Designing a small protein to bind a PTS EIIA domain

The target was a PTS EIIA type-2 domain-containing protein from Lentisphaerota. The site lay across several of its helices, a strand and neighbouring loops, and mixed hydrophobic with charged side chains. Every structure and outcome described here was computed, and none was measured.

The target sequence was: MFLYEIFSAGRIKLHVEAEEKDEVFDELITRLVGTDHAGRKDEFIKIIRERENIISTGFKDGIAIPHGRIDDLDGVVGVLGISDKGIEYGSLDNNPARIIFMFLSSKSRQDEHLAVLKRISRISDNADFRKDILLAKTPQSANKILKEYENKLF

The starting design, a helical minibinder of 94 residues, was: DAAKELFKEIEKFKDEYKSEFVDDIDKILKEAADPKVSPRLAYFLLMEAYYDMAKYKKKMKKKGNEEMVKKLDPIARLFLAWMEEIKRKFEKEK

Structure prediction before any mutation:
């Protein structure tokens, strides 16, 4: 399971306009559900909000990972959001969130869920990745950056 | 330190309650304590374990199992204390 496959070009939104946490979930949910899960939009966003309300997924260096586990999902679905101005997220280091890895995993596949978290953690620790992904000009180039760094690190 | 106290409480909990939930939490915590694991990954793992424990606590509260809720309270506080220790390390590594 690779981040560049989960966050394909069609699942990347540049220039996220949201200014705070709940707005970013509303802005990204359509790309998260895609056509395959369009009827589950309200269910998906509810799971992510409930998870986020228990303990924030904003960490350090502008990284946030709003996520959850859900029934009747095969594999992992995700959306990558990039915010130029930053999102008020209540992150651990009090910096705005700029790189948003939003995803849902199957409740039946904890191994996949943890694998995605580990990959996001590893790539997010790379300062060059954070710099390059923030400067991506198209979803296609952002996806290529993901692939290049993931291939280097794994 | 919070991690050592948390492992002590988890061991007591495991002795009394054999469940897949506790075994899953214990596995995650042991990985988070691995010195080869980055602070970011340790924090992500603790966040996941805290979420799983919080959901379990809420489920027990709905069932009226107040004994379990009381046992989980100090564990929840130790999770947060360990996460705060990681936060302070980041603040020093500017």
């Amino acid at each position: 399971m690779f981040l560049y496959e989960i966050f394909s070009a069609g699942r990347i939104k540049l220039h996220v306009e949201a200014e705070e946490k709940d707005e970013v979930f509303d802005e990204l949910i359509t790309r998260l559900v895609g056509t395959d899960h369009a009827g589950r939009k309200d269910e998906f966003i509810k799971i992510i909000r409930e998870r986020e309300n228990i303990i924030s997924t904003g960490f350090k260096d502008g990284i946030a990972i709003p996520h959850g586990r859900i029934d009747d999902l095969d594999g992992v679905v995700g959306v990558l959001g990039i915010s130029d101005k930053g999102i008020e997220y209540g992150s651990l280091d009090n910096n705005p969130a700029r790189i948003i890895f939003m995803f849902l995993s199957s409740k039946s596949r904890q191994d996949e869920h943890l694998a995605v978290l580990k990959r996001i953690s590893r790539i997010s620790d790379n300062a060059d990745f954070r710099k390059d992904i923030l400067l991506a000009k198209t979803p296609q180039s952002a996806n290529k950056i993901l692939k290049e760094y993931e291939n280097k690190l794994f | 330190d919070a991690a050592k106290e948390l492992f002590k409480e988890i061991e007591k909990f495991k002795d009394e309650y054999k469940s897949e939930f506790v075994d899953d939490i214990d596995k995650i915590l042991k990985e988070a304590a691995d010195p080869k694991v980055s602070p970011r990954l340790a924090y992500f793992l603790l966040m996941e374990a805290y979420y799983d424990m919080a959901k379990y606590k809420k489920k027990m509260k709905k069932k009226g199992n107040e004994e379990m809720v009381k046992k989980l309270d100090p564990i929840a506080r130790l999770f947060l204390a360990w996460m705060e220790e990681i936060k302070r390390k980041f603040e020093k590594e500017k």

A script chose the mutations, all in the binder. Each mutant was built on the best design so far, the baseline, and compared with it.

The first mutant was L41Y+F44G+F90M. L41 had rested on target K118 and S121, F44 on target F59, I65 and S121, and F90 on target F59 and K60. Predicted affinity fell. Y41 added target L117 and M90 kept K60, but G44 hardly reached the target. Stripping a large ring from a hydrophobic patch was the likeliest cost, although the three changes were not separated.

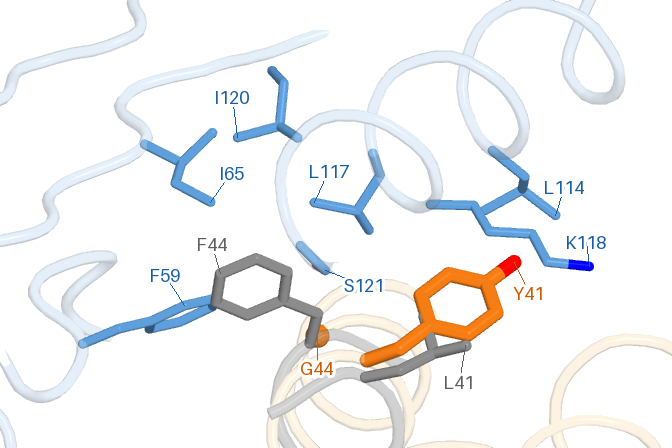
L41Y and F44G near target F59, I65, L117 and S121, with old side chains gray, new ones orange and target residues blue. Each close-up shows one of several predicted models, with close polar atoms joined by dashes; the discussion ignores those that don't recur across predictions.

In I28Q+R40P, I28 had only grazed target Q110, whereas R40 had formed salt bridges with target D61 and D125 and a hydrogen bond to the K60 backbone. This pair lowered predicted affinity. Q28 remained peripheral, and P40 touched only target F59. Proline cannot replace those polar bonds, which probably explained the loss.

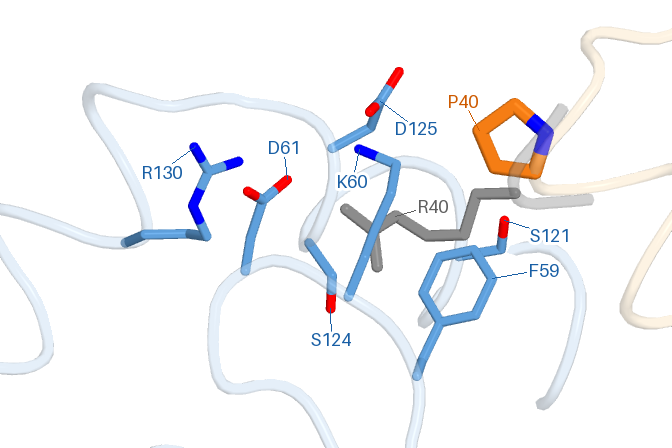
R40P among target F59, K60, D61 and D125.

M47Y replaced a methionine that lay against target T57 and I65. Predicted affinity dropped. The tyrosine hydrogen-bonded to the backbone of target R51 and touched I55, T57 and H67, but left I65, while binder E48 lost its packing on H67. The bulky ring may have crowded its neighbours.

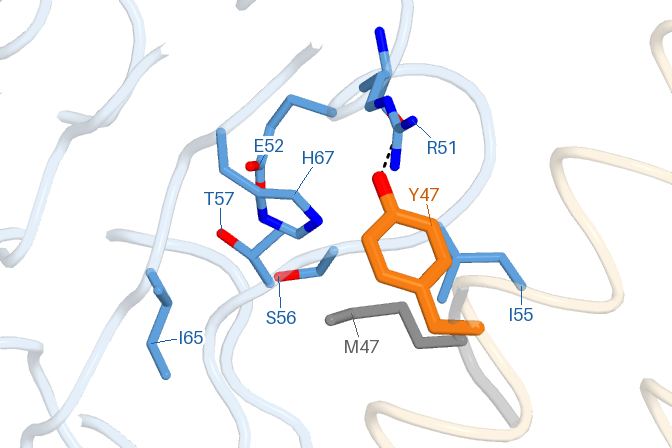
M47Y beside target R51, I55, T57, I65 and H67.

E48S changed a glutamate that formed a salt bridge with target R51, hydrogen-bonded to H67 and H113, and lay against L117. The result was a fall in predicted affinity. Serine kept only the bond to H113, presumably lacking the reach and charge to serve the other partners.

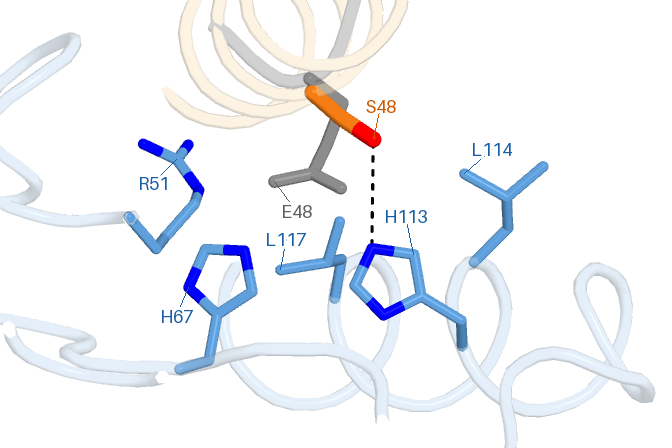
E48S facing target R51, H67, H113 and L117.

Next came K87Y, on the binder's fourth helix, where the lysine had touched target L92. Predicted affinity rose, and this mutant became the baseline. Y87 spread across target F59, L92 and D93. A broad ring probably covered these loop residues better than a thin, charged chain.

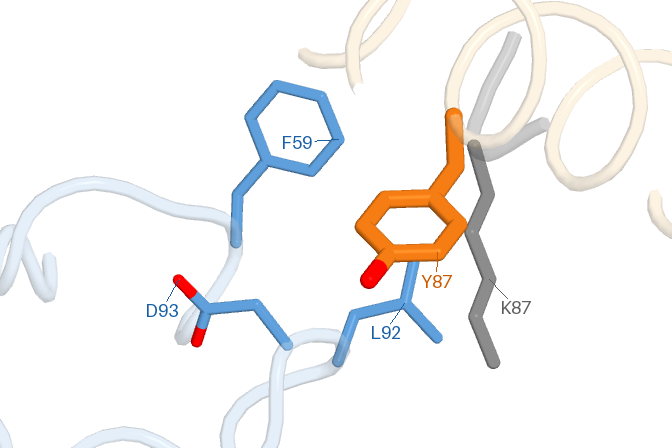
K87Y next to target F59, L92 and D93.

Y51F removed the hydroxyl from a binder ring that leaned on target R51 and I54. Predicted affinity was essentially unchanged, so the baseline stayed. Phenylalanine made the same contacts, suggesting that the hydroxyl contributed little.

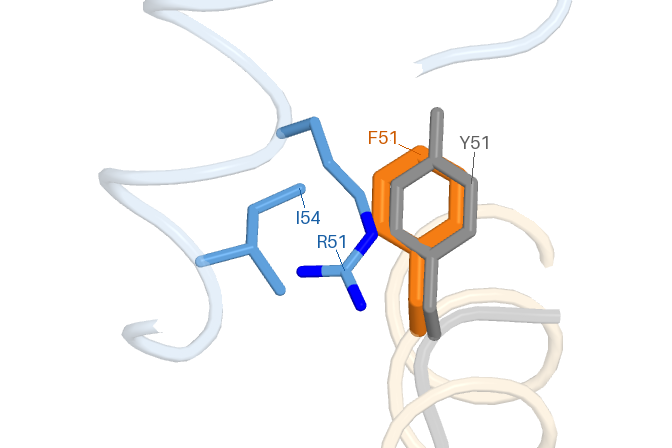
Y51F against target R51 and I54.

M47N altered the methionine, which in this baseline touched target I55, T57 and I65. Predicted affinity held level, and the mutation was not kept. Asparagine retained I55 and hydrogen-bonded to target R51 and the S56 backbone. These bonds may have offset the lost packing.

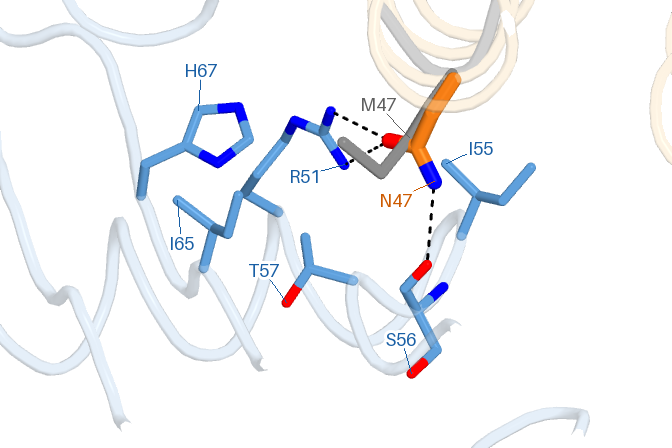
M47N near target R51, I55 and S56.

E31R+Y43F+E48M changed E31, which paired with target K118, Y43, which lay on target F59 and L92, and E48, with its bonds to target R51, H67 and H113. Predicted affinity fell steeply. F43 kept its contacts, but R31 put a positive charge beside K118, and M48 merely touched target L114. Losing both acidic anchors was the probable cause, in unknown proportions.

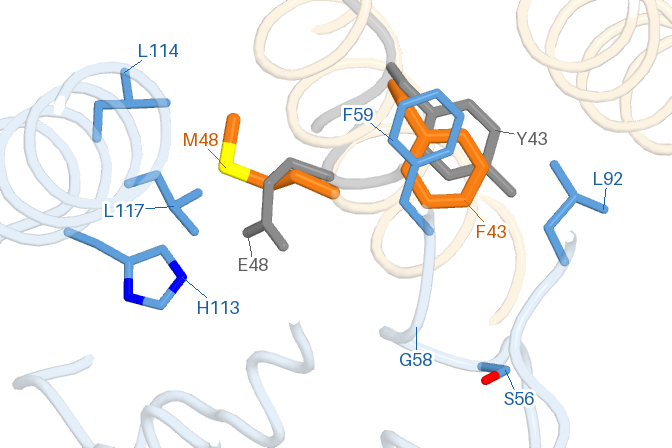
E48M and Y43F, with target F59, L92, H113 and L114.

E48G removed the side chain that linked target R51, H67, H113 and L117. There was a large drop in predicted affinity. Glycine scarcely reached R51 and made none of the bonds. It also tends to destabilize helices, which may have helped make this loss larger than serine's.

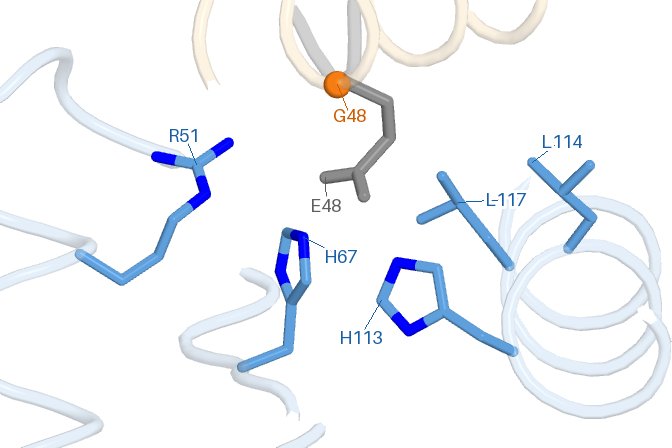
E48G opposite target R51, H67 and H113.

L41Y+Y51F+F90M combined changes at L41, on target K118 and S121, Y51, on target R51 and I54, and F90, on target F59 and K60. Predicted affinity increased, and all three were carried forward. F51 and M90 kept their partners, Y41 and binder F44 both gained target L117, and binder E91 formed a salt bridge with target K60. Fuller coverage of L117 may have helped, but no single mutation could be credited. The result also pointed to F44G as the first mutant's liability.

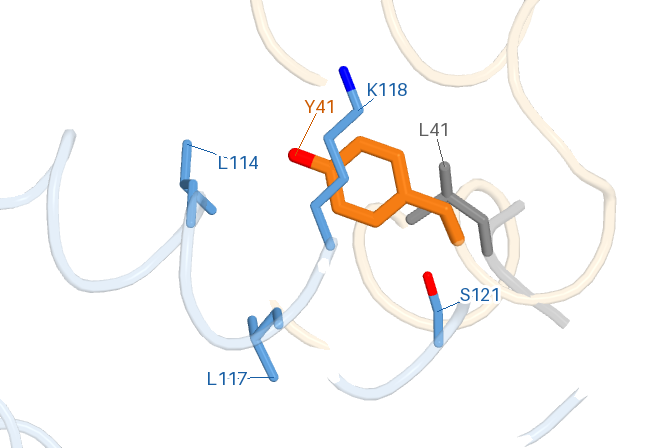
L41Y alongside target L117, K118 and S121.

K94Q changed the binder's terminal lysine, which sat near the like charge of target K60. Predicted affinity barely moved, and the baseline stood. Q94 only brushed target K60 and D61. Repulsion at a presumably mobile chain end seemed to matter little.

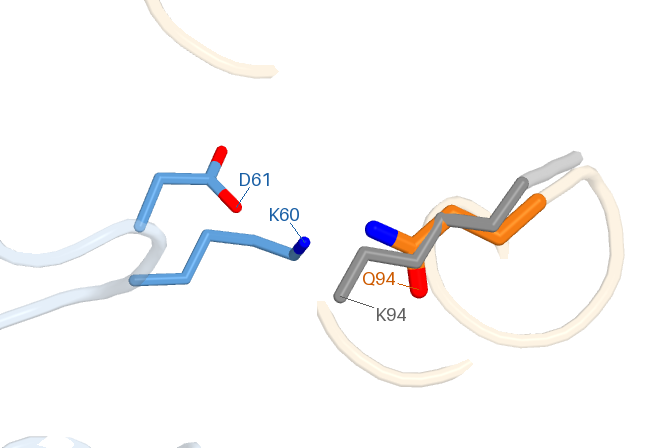
K94Q near target K60 and D61.

In R40L+M47F+L80K, R40 had bridged target D61 and D125, M47 had touched target I55, T57 and I65, and L80 had skimmed I55. Predicted affinity declined sharply. L40 touched target F59 and S121 without any salt bridge, and K80 stayed marginal. F47, like the earlier tyrosine, left I65 and contacted H67, on which binder E48 again lost its packing. Both the missing charge and the ring could have contributed.

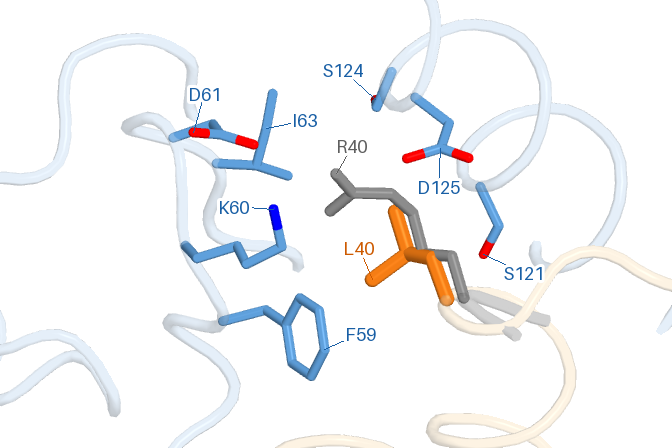
R40L amid target F59, D61, S121 and D125.

F44Y+E48Q+L80D involved F44, then against target I65, L117, I120 and S121, along with E48, bonded to target R51 and both histidines, and L80, at the edge of target I55. Predicted affinity went down. Y44 kept only I65 and S121, Q48 kept only its bond to H113, and D80 had no lasting contact. Glutamine has glutamate's length, so the lost bonds suggested a need for charge, though the hydroxyl at 44 may also have hurt.

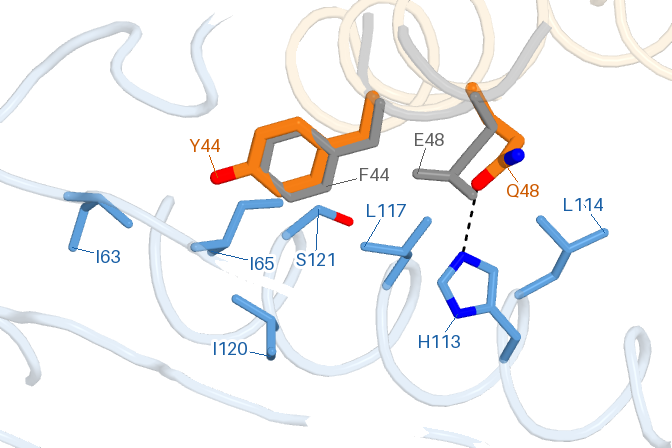
E48Q and F44Y near target I65, H113, L117 and S121.

E48D+F51L shortened the acid that engaged target R51, H67, H113 and L117, and replaced the ring on target R51 and I54. Predicted affinity decreased. D48 preserved the salt bridge and both hydrogen bonds but lost L117, while L51 kept its partners. Charge alone might not have sufficed at 48, or leucine might have offered too little surface.

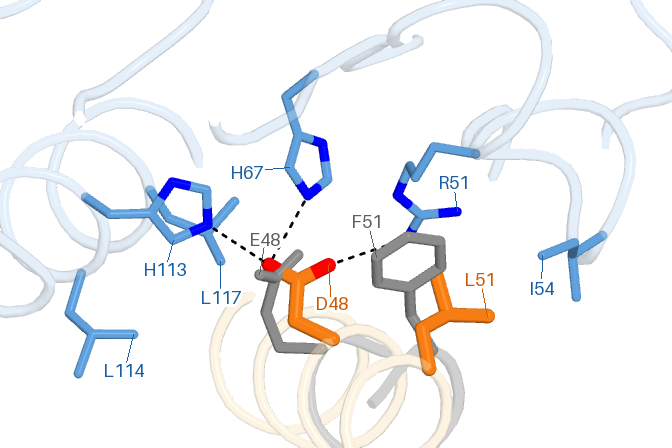
E48D and F51L, with target R51, I54, H67 and H113.

K55M+F79A changed two binder residues that had no persistent contact with the target. Predicted affinity climbed, making this the new baseline. M55 just reached target I54, A79 touched nothing on the target, and binder Y87 gained a hydrogen bond to the backbone of target L92. These small differences did not clearly explain the rise.

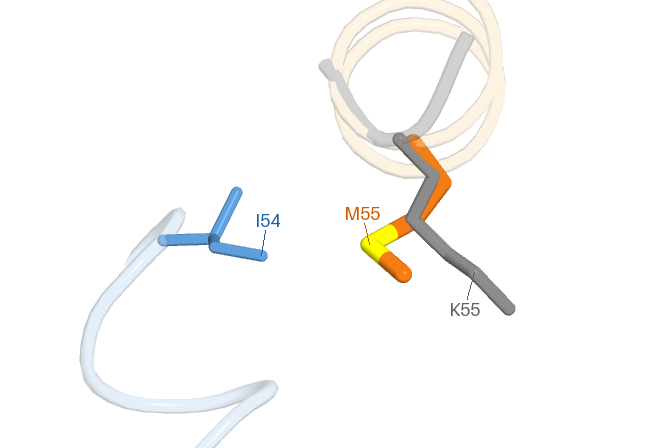
K55M beside target I54.

In S38D+D52Y+K58M, S38 had lightly touched target S121 and D125, while D52 and K58 had no stable partners there. Predicted affinity was lower. Y52 hydrogen-bonded to target R69 and Q110, and M58 grazed I54, but D38 sat near the like charge of D125. Binder R40 lost its bond to the target K60 backbone, and Y41 lost S121. Disturbance around these residues may have outweighed the new bonds.

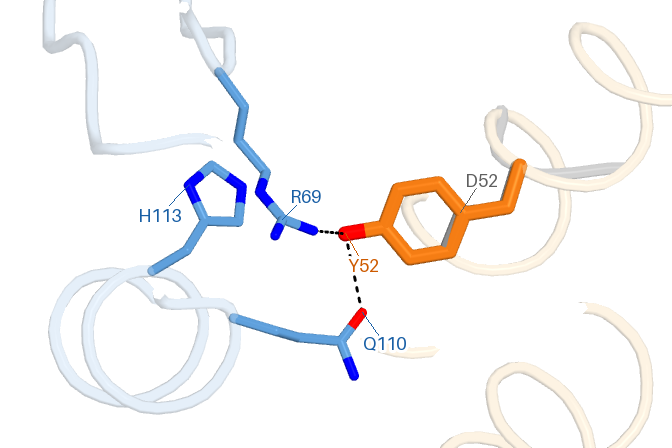
D52Y near target R69, Q110 and H113.

S38D+M47H changed the serine bordering target S121 and D125 and the methionine on target I55, T57 and I65. Predicted affinity stayed about the same, and neither mutation was kept. H47 touched R51 and I55 and, like asparagine, bonded to the S56 backbone. D38 again neighboured D125, and binder R40 again lost its backbone bond, so those effects were probably not the whole reason for the previous fall.

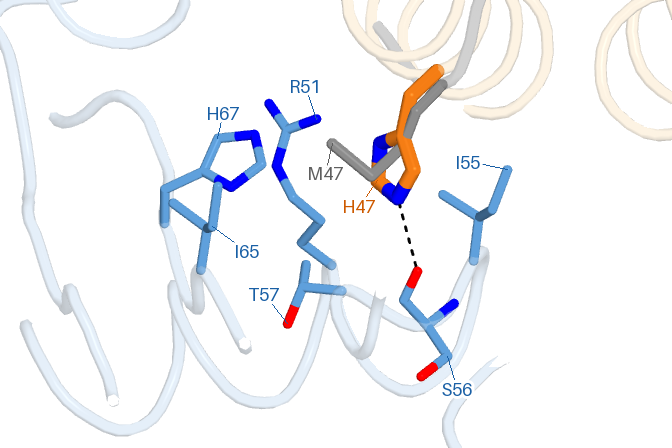
M47H among target R51, I55 and S56.

The best design overall carried L41Y+Y51F+K55M+F79A+K87Y+F90M. Its predicted affinity was far above that of the start, and its interface was modelled with confidence.

Its sequence was: DAAKELFKEIEKFKDEYKSEFVDDIDKILKEAADPKVSPRYAYFLLMEAYFDMAMYKKKMKKKGNEEMVKKLDPIARLALAWMEEIYRKMEKEK

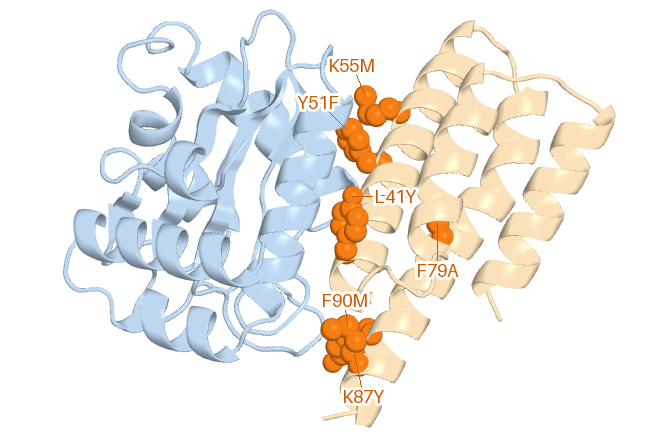
The final complex, with the target pale blue, the binder pale orange and side chains that differ from the start as orange spheres.

What the predictions favored for this target was hydrophobic packing secured by charged anchors on the binder's third helix. Glutamate at 48 engaged target R51, H67 and H113, and predicted affinity fell in every mutant that replaced it. Arginine at 40 paired with target D61 and D125, though it was only ever changed alongside other residues. Between them, the predictions favored phenylalanine at 44, against target I65 and L117. Position 47 accepted methionine, asparagine or, in combination, histidine.

Around that core, they favored tyrosine at 87, over target F59 and L92, and either tyrosine or phenylalanine at 51, on target R51 and I54. Tyrosine at 41, methionine at 55 and 90, and alanine at 79 were supported only in combinations. The changes to avoid, according to the predictions, were shortening or neutralizing E48 and placing tyrosine at 47, and probably also phenylalanine at 47, glycine at 44 and losing the charge at 40.